The target is a bacterial peptidase M17 leucyl aminopeptidase N-terminal domain-containing protein.

Target sequence: MRIKITTESLDTLNREGLVLGFFSDERPPKGYCGFVDWRLNGMISRELAEGRISGQFMEQILIATPPRIGPSKIILWGMGPVIELTYEKLYQTGFNLSQIMDGIGCTDFAFSLPAAGRCHLPVSGMTESMIRGCFDFLSRDIEKWATSSTTILANDSYLEDVLSGLHNFKLTTRDVSIIEIEGRPEEKFL

Starting antibody Fv, numbered sequentially along each chain: VH: QVQLQQPGADLVRPGVSVKLSCKASGYTFDNHLFNWVKQRPGQGLEWIGMIDYEQESARLSQKFKDKATLTVDKSSSTAYMQLSSPTSEDSAVYYCARSDLKEPDKYYWGQGTLVTVSA VL: DIVLTQSPASLTVSLGQRATISCRASKSNKFPPSIYLEWYQQKPGQPPKLLIYRNSKLASGIPARFSGSGSRTDFTLTINPVEADDVATYYCQQLDDTTYTFGGGTKLEIK

The predicted pose of the binder on its target:
Amino acid sequence: MRIKITTESLDTLNREGLVLGFFSDERPPKGYCGFVDWRLNGMISRELAEGRISGQFMEQILIATPPRIGPSKIILWGMGPVIELTYEKLYQTGFNLSQIMDGIGCTDFAFSLPAAGRCHLPVSGMTESMIRGCFDFLSRDIEKWATSSTTILANDSYLEDVLSGLHNFKLTTRDVSIIEIEGRPEEKFL
Amino acid sequence: QVQLQQPGADLVRPGVSVKLSCKASGYTFDNHLFNWVKQRPGQGLEWIGMIDYEQESARLSQKFKDKATLTVDKSSSTAYMQLSSPTSEDSAVYYCARSDLKEPDKYYWGQGTLVTVSA
Amino acid sequence: DIVLTQSPASLTVSLGQRATISCRASKSNKFPPSIYLEWYQQKPGQPPKLLIYRNSKLASGIPARFSGSGSRTDFTLTINPVEADDVATYYCQQLDDTTYTFGGGTKLEIK
């Protein structure tokens, strides 16, 4: 499994699939989901306001690719209220999003760390939890594990914490996954 | 730079609810989680709960779920903690604290409010 | 809930010596197994002050003679060399899924 980190805009992101977490108590949506909402002229906000989507934990919504968004498959993932976010919910999200991406034949996908930098959890722990979920699903089949690529969306304010979380993941799993920052030479992370 | 202003002291009659304030100032109000911490004289630190300033949602420790209520006033940038039915066990210093999630190397504390529940 | 146990409860050292304070968690997290620990210094009549965050990272304005180490369930704050200004009580803290938890504190004195 190849794990990448990117600080690219969603406009230029060249990945097959994109998974964005959203919350039942963020109205309008924030972060990457807020950016997609803006590109969709408030469609996500309207669906929330009209009660057709809720942001309840594990709610899944496939949306049409908006203009100037690179990925062709975009899934919104309900996370519940921000203050109720836990490491276990992030683990379950990582596991289940990998299962869904596998089921639709997507082997190269990007995901957000829901509420990273704006919730009570350390971003390092959020990263470790979510990537561990992805790993536990993909490692069940050696061929899928060997050919899968996962990209973590990050910004500069918490990029170092994402790297630290991936380091802790490698120490606890003995995983030989390659950690690469988008647009840099391949980097081995201890 | 963030500053947290708390009243220095409050004298409280037993059973009469009291509302403690914590006023934040500065330009970095993004991603505000206000924590409340109790410290009885000569004792350690005890986490009461936290409140998300933006969402106005709170999480309390099990010990304080029936003792404390956390609220915010967005218009005045003030967090509140209400103590219901105070007893002598509630006599303590109460701190508000806030992490700047963009600067994890910093953690802002108020000076604390000394609550004294009269006998 | 994870319980943090600090040892010793009180520590007396000479100026210029090394002080070592332990913080032990009652269990690790399930997802992830890592615990993210912070260390605070509190002087009498003052609010707590952050020393170390994320187990080992030095907080802004804190001298390098403070260091944090450890992982999983066993963590250590080291002060080397101890200076007169270090007379205080020291607390570890973690957030683990649902609640913040403080250790019981360690009082440092200088003989």
């Amino acid at each position: 499994m190849r794990i990448k980190i990117t600080t690219e805009s969603l406009d230029t992101l060249n990945r097959e699939g994109l998974v964005l977490g959203f919350f039942s108590d963020e109205r309008p949506p924030k972060g990457y989901c807020g950016f997609v909402d803006w590109r969709l002229n408030g469609m996500i906000s309207r669906e929330l306001a009209e009660g057709r989507i809720s942001g309840q934990f594990m709610e899944q919504i496939l949306i049409a690719t908006p203009p100037r968004i690179g990925p062709s498959k975009i899934i919104l993932w309900g996370m519940g209220p921000v203050i109720e976010l836990t490491y276990e919910k992030l683990y379950q999200t990582g596991f289940n999003l990998s299962q869904i991406m596998d089921g639709i034949g997507c082997t190269d996908f990007a995901f957000s760390l829901p509420a990273a930098g704006r919730c009570h959890l350390p971003v390092s722990g959020m990263t470790e939890s979510m990537i561990r979920g992805c790993f536990d699903f993909l490692s069940r089949d050696i061929e899928k594990w060997a050919t899968s690529s996962t990209t973590i969306l990050a910004n500069d304010s918490y990029l170092e914490d994402v790297l630290s979380g991936l380091h802790n993941f490698k120490l606890t799993t003995r995983d030989v996954s390659i950690i690469e920052i988008e647009g840099r030479p391949e980097e081995k992370f201890l | 730079q963030v500053q947290l202003q708390q009243p220095g002291a409050d004298l409280v009659r037993p059973g009469v609810s009291v509302k403690l304030s914590c006023k934040a100032s500065g330009y970095t109000f993004d991603n505000h989680l206000f924590n409340w911490v109790k410290q009885r004289p000569g004792q350690g630190l005890e986490w009461i709960g936290m409140i998300d300033y933006e969402q106005e949602s709170a999480r309390l420790s099990q010990k304080f779920k029936d003792k404390a209520t956390l609220t915010v006033d967005k218009s005045s940038s003030t967090a509140y903690m209400q103590l219901s039915s105070p007893t002598s066990e509630d006599s303590a210093v109460y701190y508000c604290a806030r992490s700047d999630l963009k600067e994890p190397d910093k953690y802002y504390w108020g000076q604390g409010t000394l609550v004294t529940v009269s006998a | 809930d994870i319980v943090l146990t600090q040892s010793p409860a009180s520590l007396t050292v000479s100026l210029g010596q090394r002080a070592t304070i332990s913080c032990r968690a009652s269990k690790s997290n399930k997802f992830p197994p890592s615990i993210y620990l912070e260390w605070y210094q509190q002087k009498p009549g003052q609010p707590p002050k952050l020393l170390i965050y994320r187990n080992s990272k030095l907080a802004s304005g804190i001298p390098a003679r403070f260091s944090g180490s450890g992982s999983r369930t066993d963590f250590t704050l080291t002060i080397n060399p101890v200076e007169a200004d270090d007379v205080a009580t020291y607390y570890c803290q973690q957030l683990d899924d649902t609640t913040y938890t403080f250790g019981g504190g360690t009082k440092l004195e200088i003989k």

Every structure and every change in binding here comes from prediction, not from measurement.

## Step 1: light-chain R54K/D97G

We begin with two light-chain replacements. R54, in CDR-L2, forms a salt bridge with target D161. D97, in CDR-L3, rests against target T86 and Y87 and hydrogen-bonds to the Y87 backbone.

The R54K/D97G variant shows far poorer predicted binding, so we keep the starting sequence as our working design. No reliable binding arrangement emerges. Glycine has no side chain to offer and may loosen the loop, though we cannot separate the two replacements.

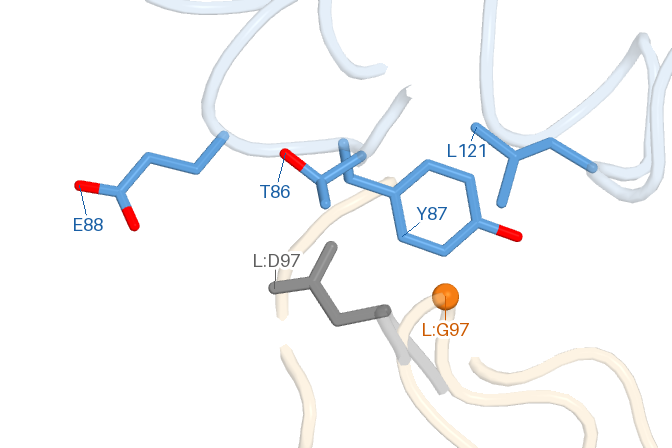
Light-chain D97G overlaid on the earlier pose near target T86 and Y87, with the old side chain gray, the new one orange and target residues blue. Each close-up shows one of several predicted models, with close polar atoms joined by dashes; the discussion ignores those that don't recur across predictions.

## Step 2: light-chain L95D/D96E

Staying in CDR-L3, we try L95D/D96E. L95 only grazes target Y87, and D96 has no lasting contact.

One would expect this variant to bind more weakly than the working design, and we set it aside. The antibody sits differently, with D95 reaching target T172 and R174, and E96 pairing with target R132. Both form salt bridges, but these apparently fail to make up for leaving the original arrangement.

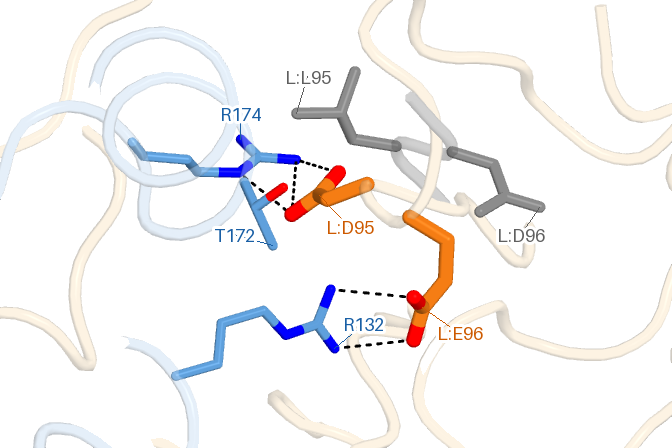
Light-chain L95D/D96E near target R132, T172 and R174, with the old binder overlaid on the new pose.

## Step 3: heavy-chain R59K, light-chain D97E

Both replacements conserve charge. Heavy-chain R59, in CDR-H2, lies against target I83 and hydrogen-bonds to its backbone, while light-chain D97 holds target T86 and Y87.

The predicted verdict is that binding worsens, so neither stays. K59 still touches I83 but loses the hydrogen bond. E97 keeps the aspartate's contacts, and light-chain K57 gains a salt bridge with target D161. The longer glutamate may fit less comfortably, but the contacts alone do not explain the decline.

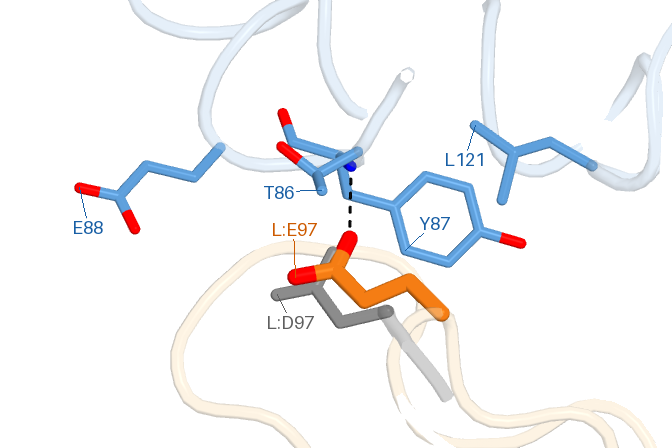
Light-chain D97E beside target T86, Y87, E88 and L121.

## Step 4: heavy-chain K102P, light-chain Y36F

Heavy-chain K102, in CDR-H3, has no steady partner. Light-chain Y36, in CDR-L1, contacts target P122, S124 and G125, hydrogen-bonding to the G125 backbone.

Under K102P/Y36F, the interface is predicted to become much stronger, and both enter the working design. P102 now meets target G117, while F36 keeps P122 and G125 without the hydrogen bond. Proline may stiffen its loop, and phenylalanine may spare the cost of burying a hydroxyl. The credit belongs to the pair.

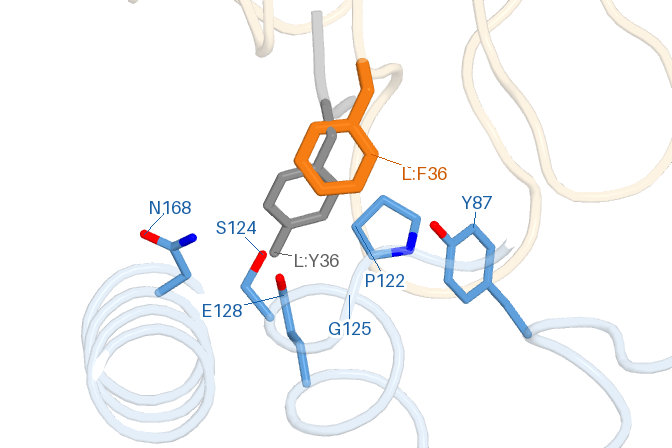
Light-chain Y36F near target P122, S124 and G125.

## Step 5: heavy-chain N31Y

Now consider N31Y in CDR-H1, where the asparagine leans on target R118.

The N31Y variant shows essentially unchanged predicted binding, so N31 remains. Tyrosine keeps R118 and adds target K30. These long, flexible side chains may simply offer the ring little firm support.

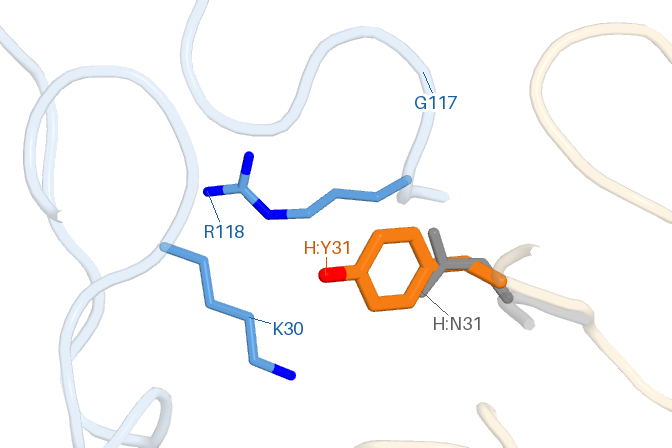
Heavy-chain N31Y beside target K30, G117 and R118.

## Step 6: heavy-chain S57G, light-chain F31M

Heavy-chain S57 touches target I83. Light-chain F31 sets its ring against E88 and Y91 on a target helix.

We would expect this variant to bind far more weakly, and we drop it. The antibody shifts, moving M31 to target Y87, G125 and E128 and leaving G57 near the target's C-terminus. Hydrogen bonds from heavy-chain R59 and light-chain P32 disappear. Plausibly, flexible methionine cannot brace the helix as a flat ring does, although this step does not isolate it.

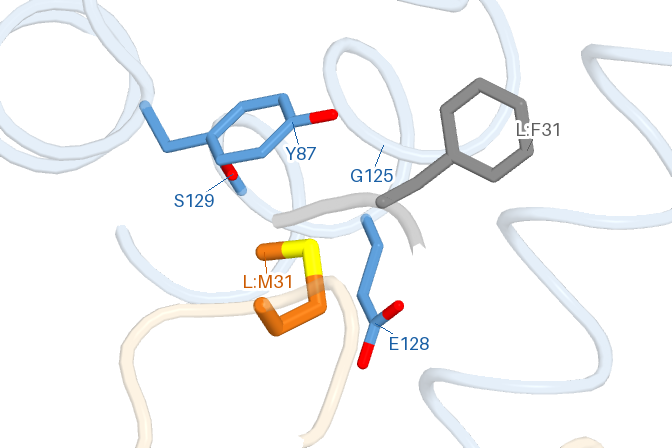
Light-chain F31M near target Y87, G125 and E128, with the old binder overlaid on the new pose.

## Step 7: heavy-chain D52N/R59L, light-chain R54H

Heavy-chain D52 brushes target V82, I83 and R118, and heavy-chain R59 hydrogen-bonds to the I83 backbone. Light-chain R54 pairs with target D161.

The computed verdict is steady binding, and the working design stands. N52 remains peripheral, L59 lies against I83, and H54 just skims target P122. Both arginines' polar contacts vanish at no apparent net cost, suggesting that neither is essential, though leucine's nonpolar contact may compensate.

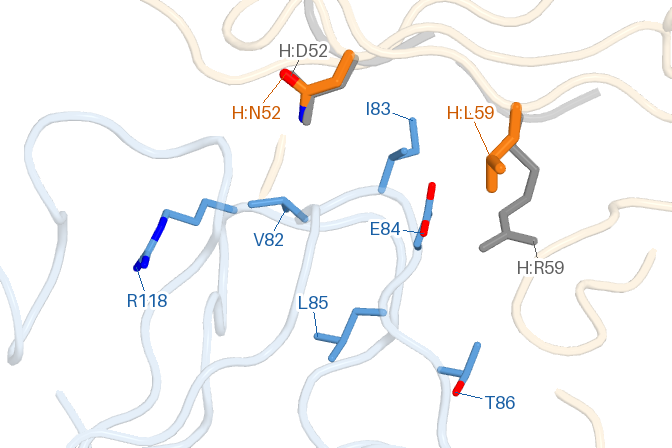
Heavy-chain D52N/R59L near target V82, I83 and R118.

## Step 8: light-chain P33S

Back in CDR-L1, we try P33S. The proline sits against target Y87 and G125.

With P33S, the modelled interface becomes stronger, and we carry the serine forward. It hydrogen-bonds to target E128 through both backbone and side chain, and touches target T172. Light-chain F31 and P32 also rearrange their contacts. Proline has neither a backbone NH nor a hydroxyl, so supplying donors to the glutamate probably explains the gain.

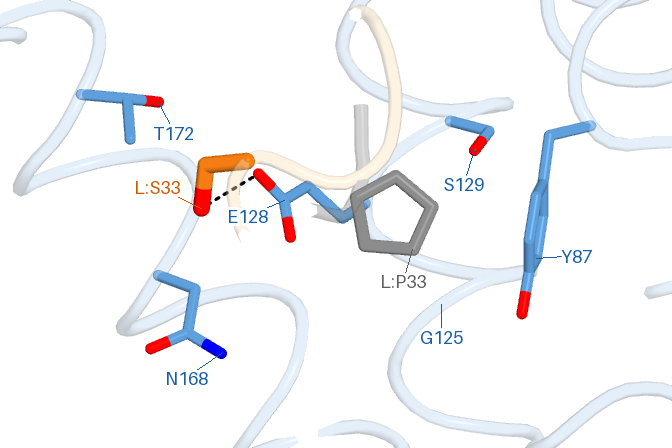
Light-chain P33S near target Y87, G125, E128 and T172.

## Step 9: heavy-chain A58S, light-chain D97N/T98R

Heavy-chain A58 and light-chain T98 scarcely reach target I83 and T86, respectively. Light-chain D97 contacts T86, bonds to the target Y87 backbone, and now links its own backbone to target H120.

This variant shows poorer predicted binding and goes no further. S58 and R98 stay marginal. N97 retains the other contacts but loses the Y87 hydrogen bond. That is the likeliest cause, since a carboxylate accepts a bond from a backbone NH more strongly than an amide does.

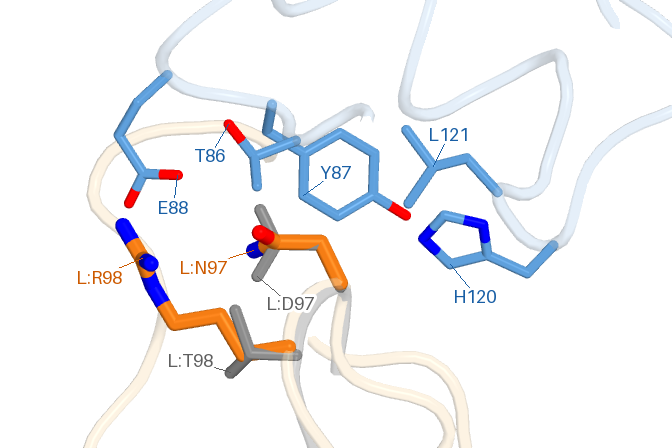
Light-chain D97N/T98R near target T86, Y87 and H120.

## Step 10: light-chain F31Y/D96T

At this point light-chain F31 lies against target Y91, S129 and R132, while D96 still lacks a regular partner.

One would expect F31Y/D96T to bind about as tightly as the working design, which we retain. Y31 hydrogen-bonds to target E88 and no longer contacts R132, and T96 engages nothing consistently. The new bond may merely repay the hydroxyl's lost contact with water.

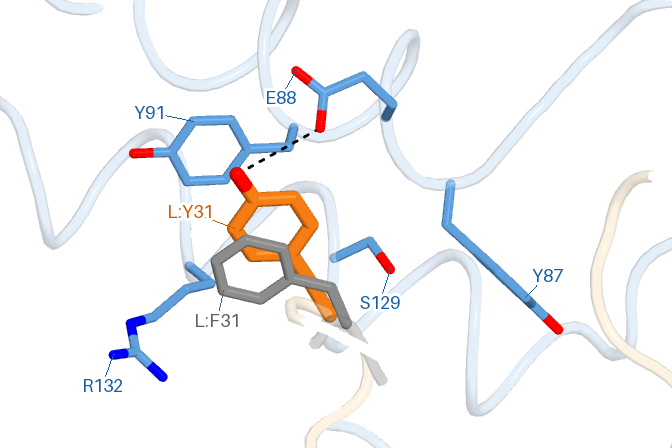
Light-chain F31Y among target E88, Y91, S129 and R132.

## Step 11: light-chain D97V

Here D97V comes alone, replacing the aspartate that contacts target T86, Y87 and H120.

The verdict from prediction is sharply worsened binding, so D97 stays. The antibody shifts, V97 ends up against target N168, and heavy-chain M50 loses target I83. Valine's branched, nonpolar side chain cannot accept a hydrogen bond, so we infer that the aspartate anchors the arrangement.

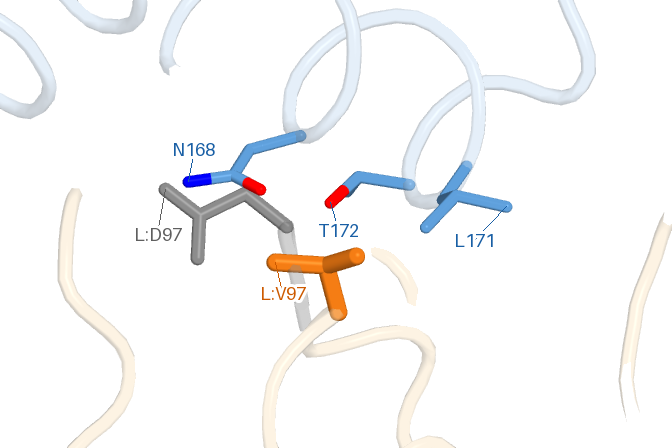
Light-chain D97V near target N168, L171 and T172, with the old binder overlaid on the new pose.

## Step 12: light-chain F31Y

We now take F31Y by itself, starting from the ring's contacts with target Y91, S129 and R132.

Under F31Y, the predicted interface becomes neither stronger nor weaker, and we keep phenylalanine. Tyrosine preserves those contacts and shows a backbone hydrogen bond to S129. The ring seems to matter more than the hydroxyl.

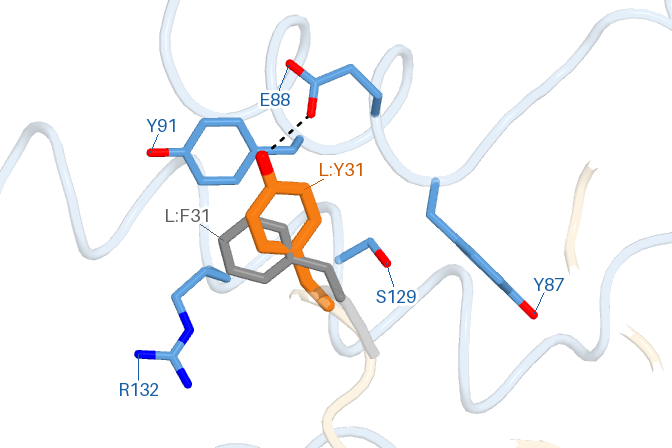
Light-chain F31Y beside target Y91, S129 and R132.

## Step 13: heavy-chain Q55L, light-chain F31Y/P32I

Heavy-chain Q55 touches target D25. Light-chain F31 contacts target Y91, S129 and R132, and light-chain P32 meets target Y87, G125 and E128.

The variant shows better predicted binding, and all three join the working design. L55 spans target D25, E26 and V82. Y31 contacts target Y87, E88 and Y91, hydrogen-bonding to E88, while I32 covers Y87 and G125. Heavy-chain E54 loses its salt bridge with target K30. Since F31Y alone made little difference, nonpolar contact from leucine, isoleucine or both is the likelier explanation.

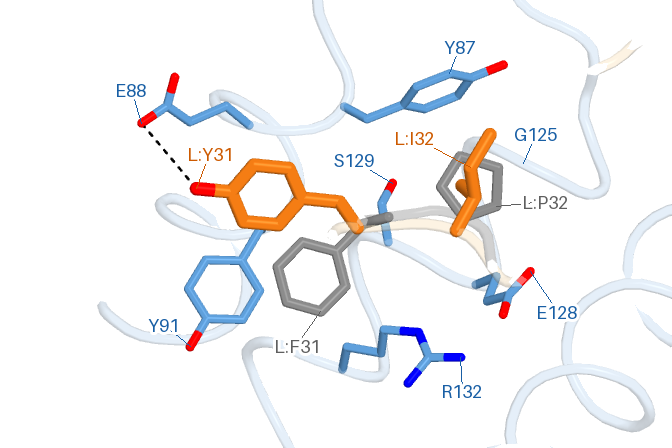
Light-chain F31Y/P32I near target Y87, E88, Y91 and G125.

## Step 14: heavy-chain S57G, light-chain Y31F/T98V

Heavy-chain S57 rests on target I83. Light-chain Y31 hydrogen-bonds to target E88, and light-chain T98 grazes target T86.

We would expect about equally tight binding, so the working design stands. G57 largely lets go of I83, V98 stays peripheral, and F31 keeps target Y87, E88 and Y91 without the hydrogen bond. Again the hydroxyl looks optional. Tolerance of S57G here also points toward F31M as the trouble in step 6.

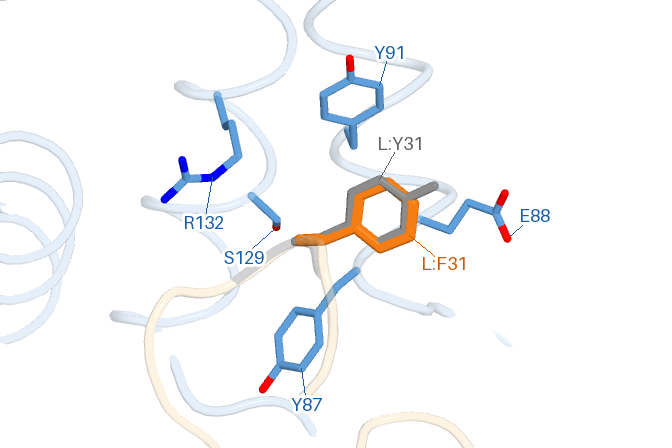
Light-chain Y31F beside target Y87, E88 and Y91.

## What the target asks for

The best design comes from step 13, carrying heavy-chain Q55L/K102P and light-chain F31Y/P32I/P33S/Y36F. It has a confidently modelled interface and is predicted to bind far better than the start.

Final sequence: VH: QVQLQQPGADLVRPGVSVKLSCKASGYTFDNHLFNWVKQRPGQGLEWIGMIDYELESARLSQKFKDKATLTVDKSSSTAYMQLSSPTSEDSAVYYCARSDLPEPDKYYWGQGTLVTVSA VL: DIVLTQSPASLTVSLGQRATISCRASKSNKYISSIFLEWYQQKPGQPPKLLIYRNSKLASGIPARFSGSGSRTDFTLTINPVEADDVATYYCQQLDDTTYTFGGGTKLEIK

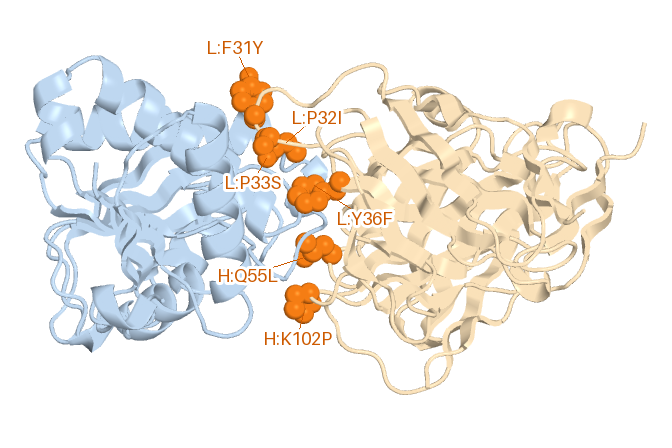
The final complex, with the target pale blue, the binder pale orange and side chains that differ from the start as orange spheres.

On the light chain, the predictions favor aspartate at 97 against the target Y87 backbone, an aromatic ring at 31 against target Y91, and serine at 33 donating hydrogen bonds to target E128. Nonpolar light-chain I32 and F36 cover target Y87, P122 and G125, though each arrived alongside other replacements.

On the heavy chain, the favored contacts come mostly from nonpolar side chains. L55 reaches target V82 and P102 meets target G117, with the same caveat. L33, M50 and L101, never varied, cover target I83 and the loop from R118 to H120.

The predictions argue against replacing light-chain D97, even conservatively, giving up the ring at light-chain 31, or adding acidic side chains to CDR-L3 that accompany a shift in pose. Here, an extra salt bridge or hydrogen bond seems worth little unless the central contacts stay in place.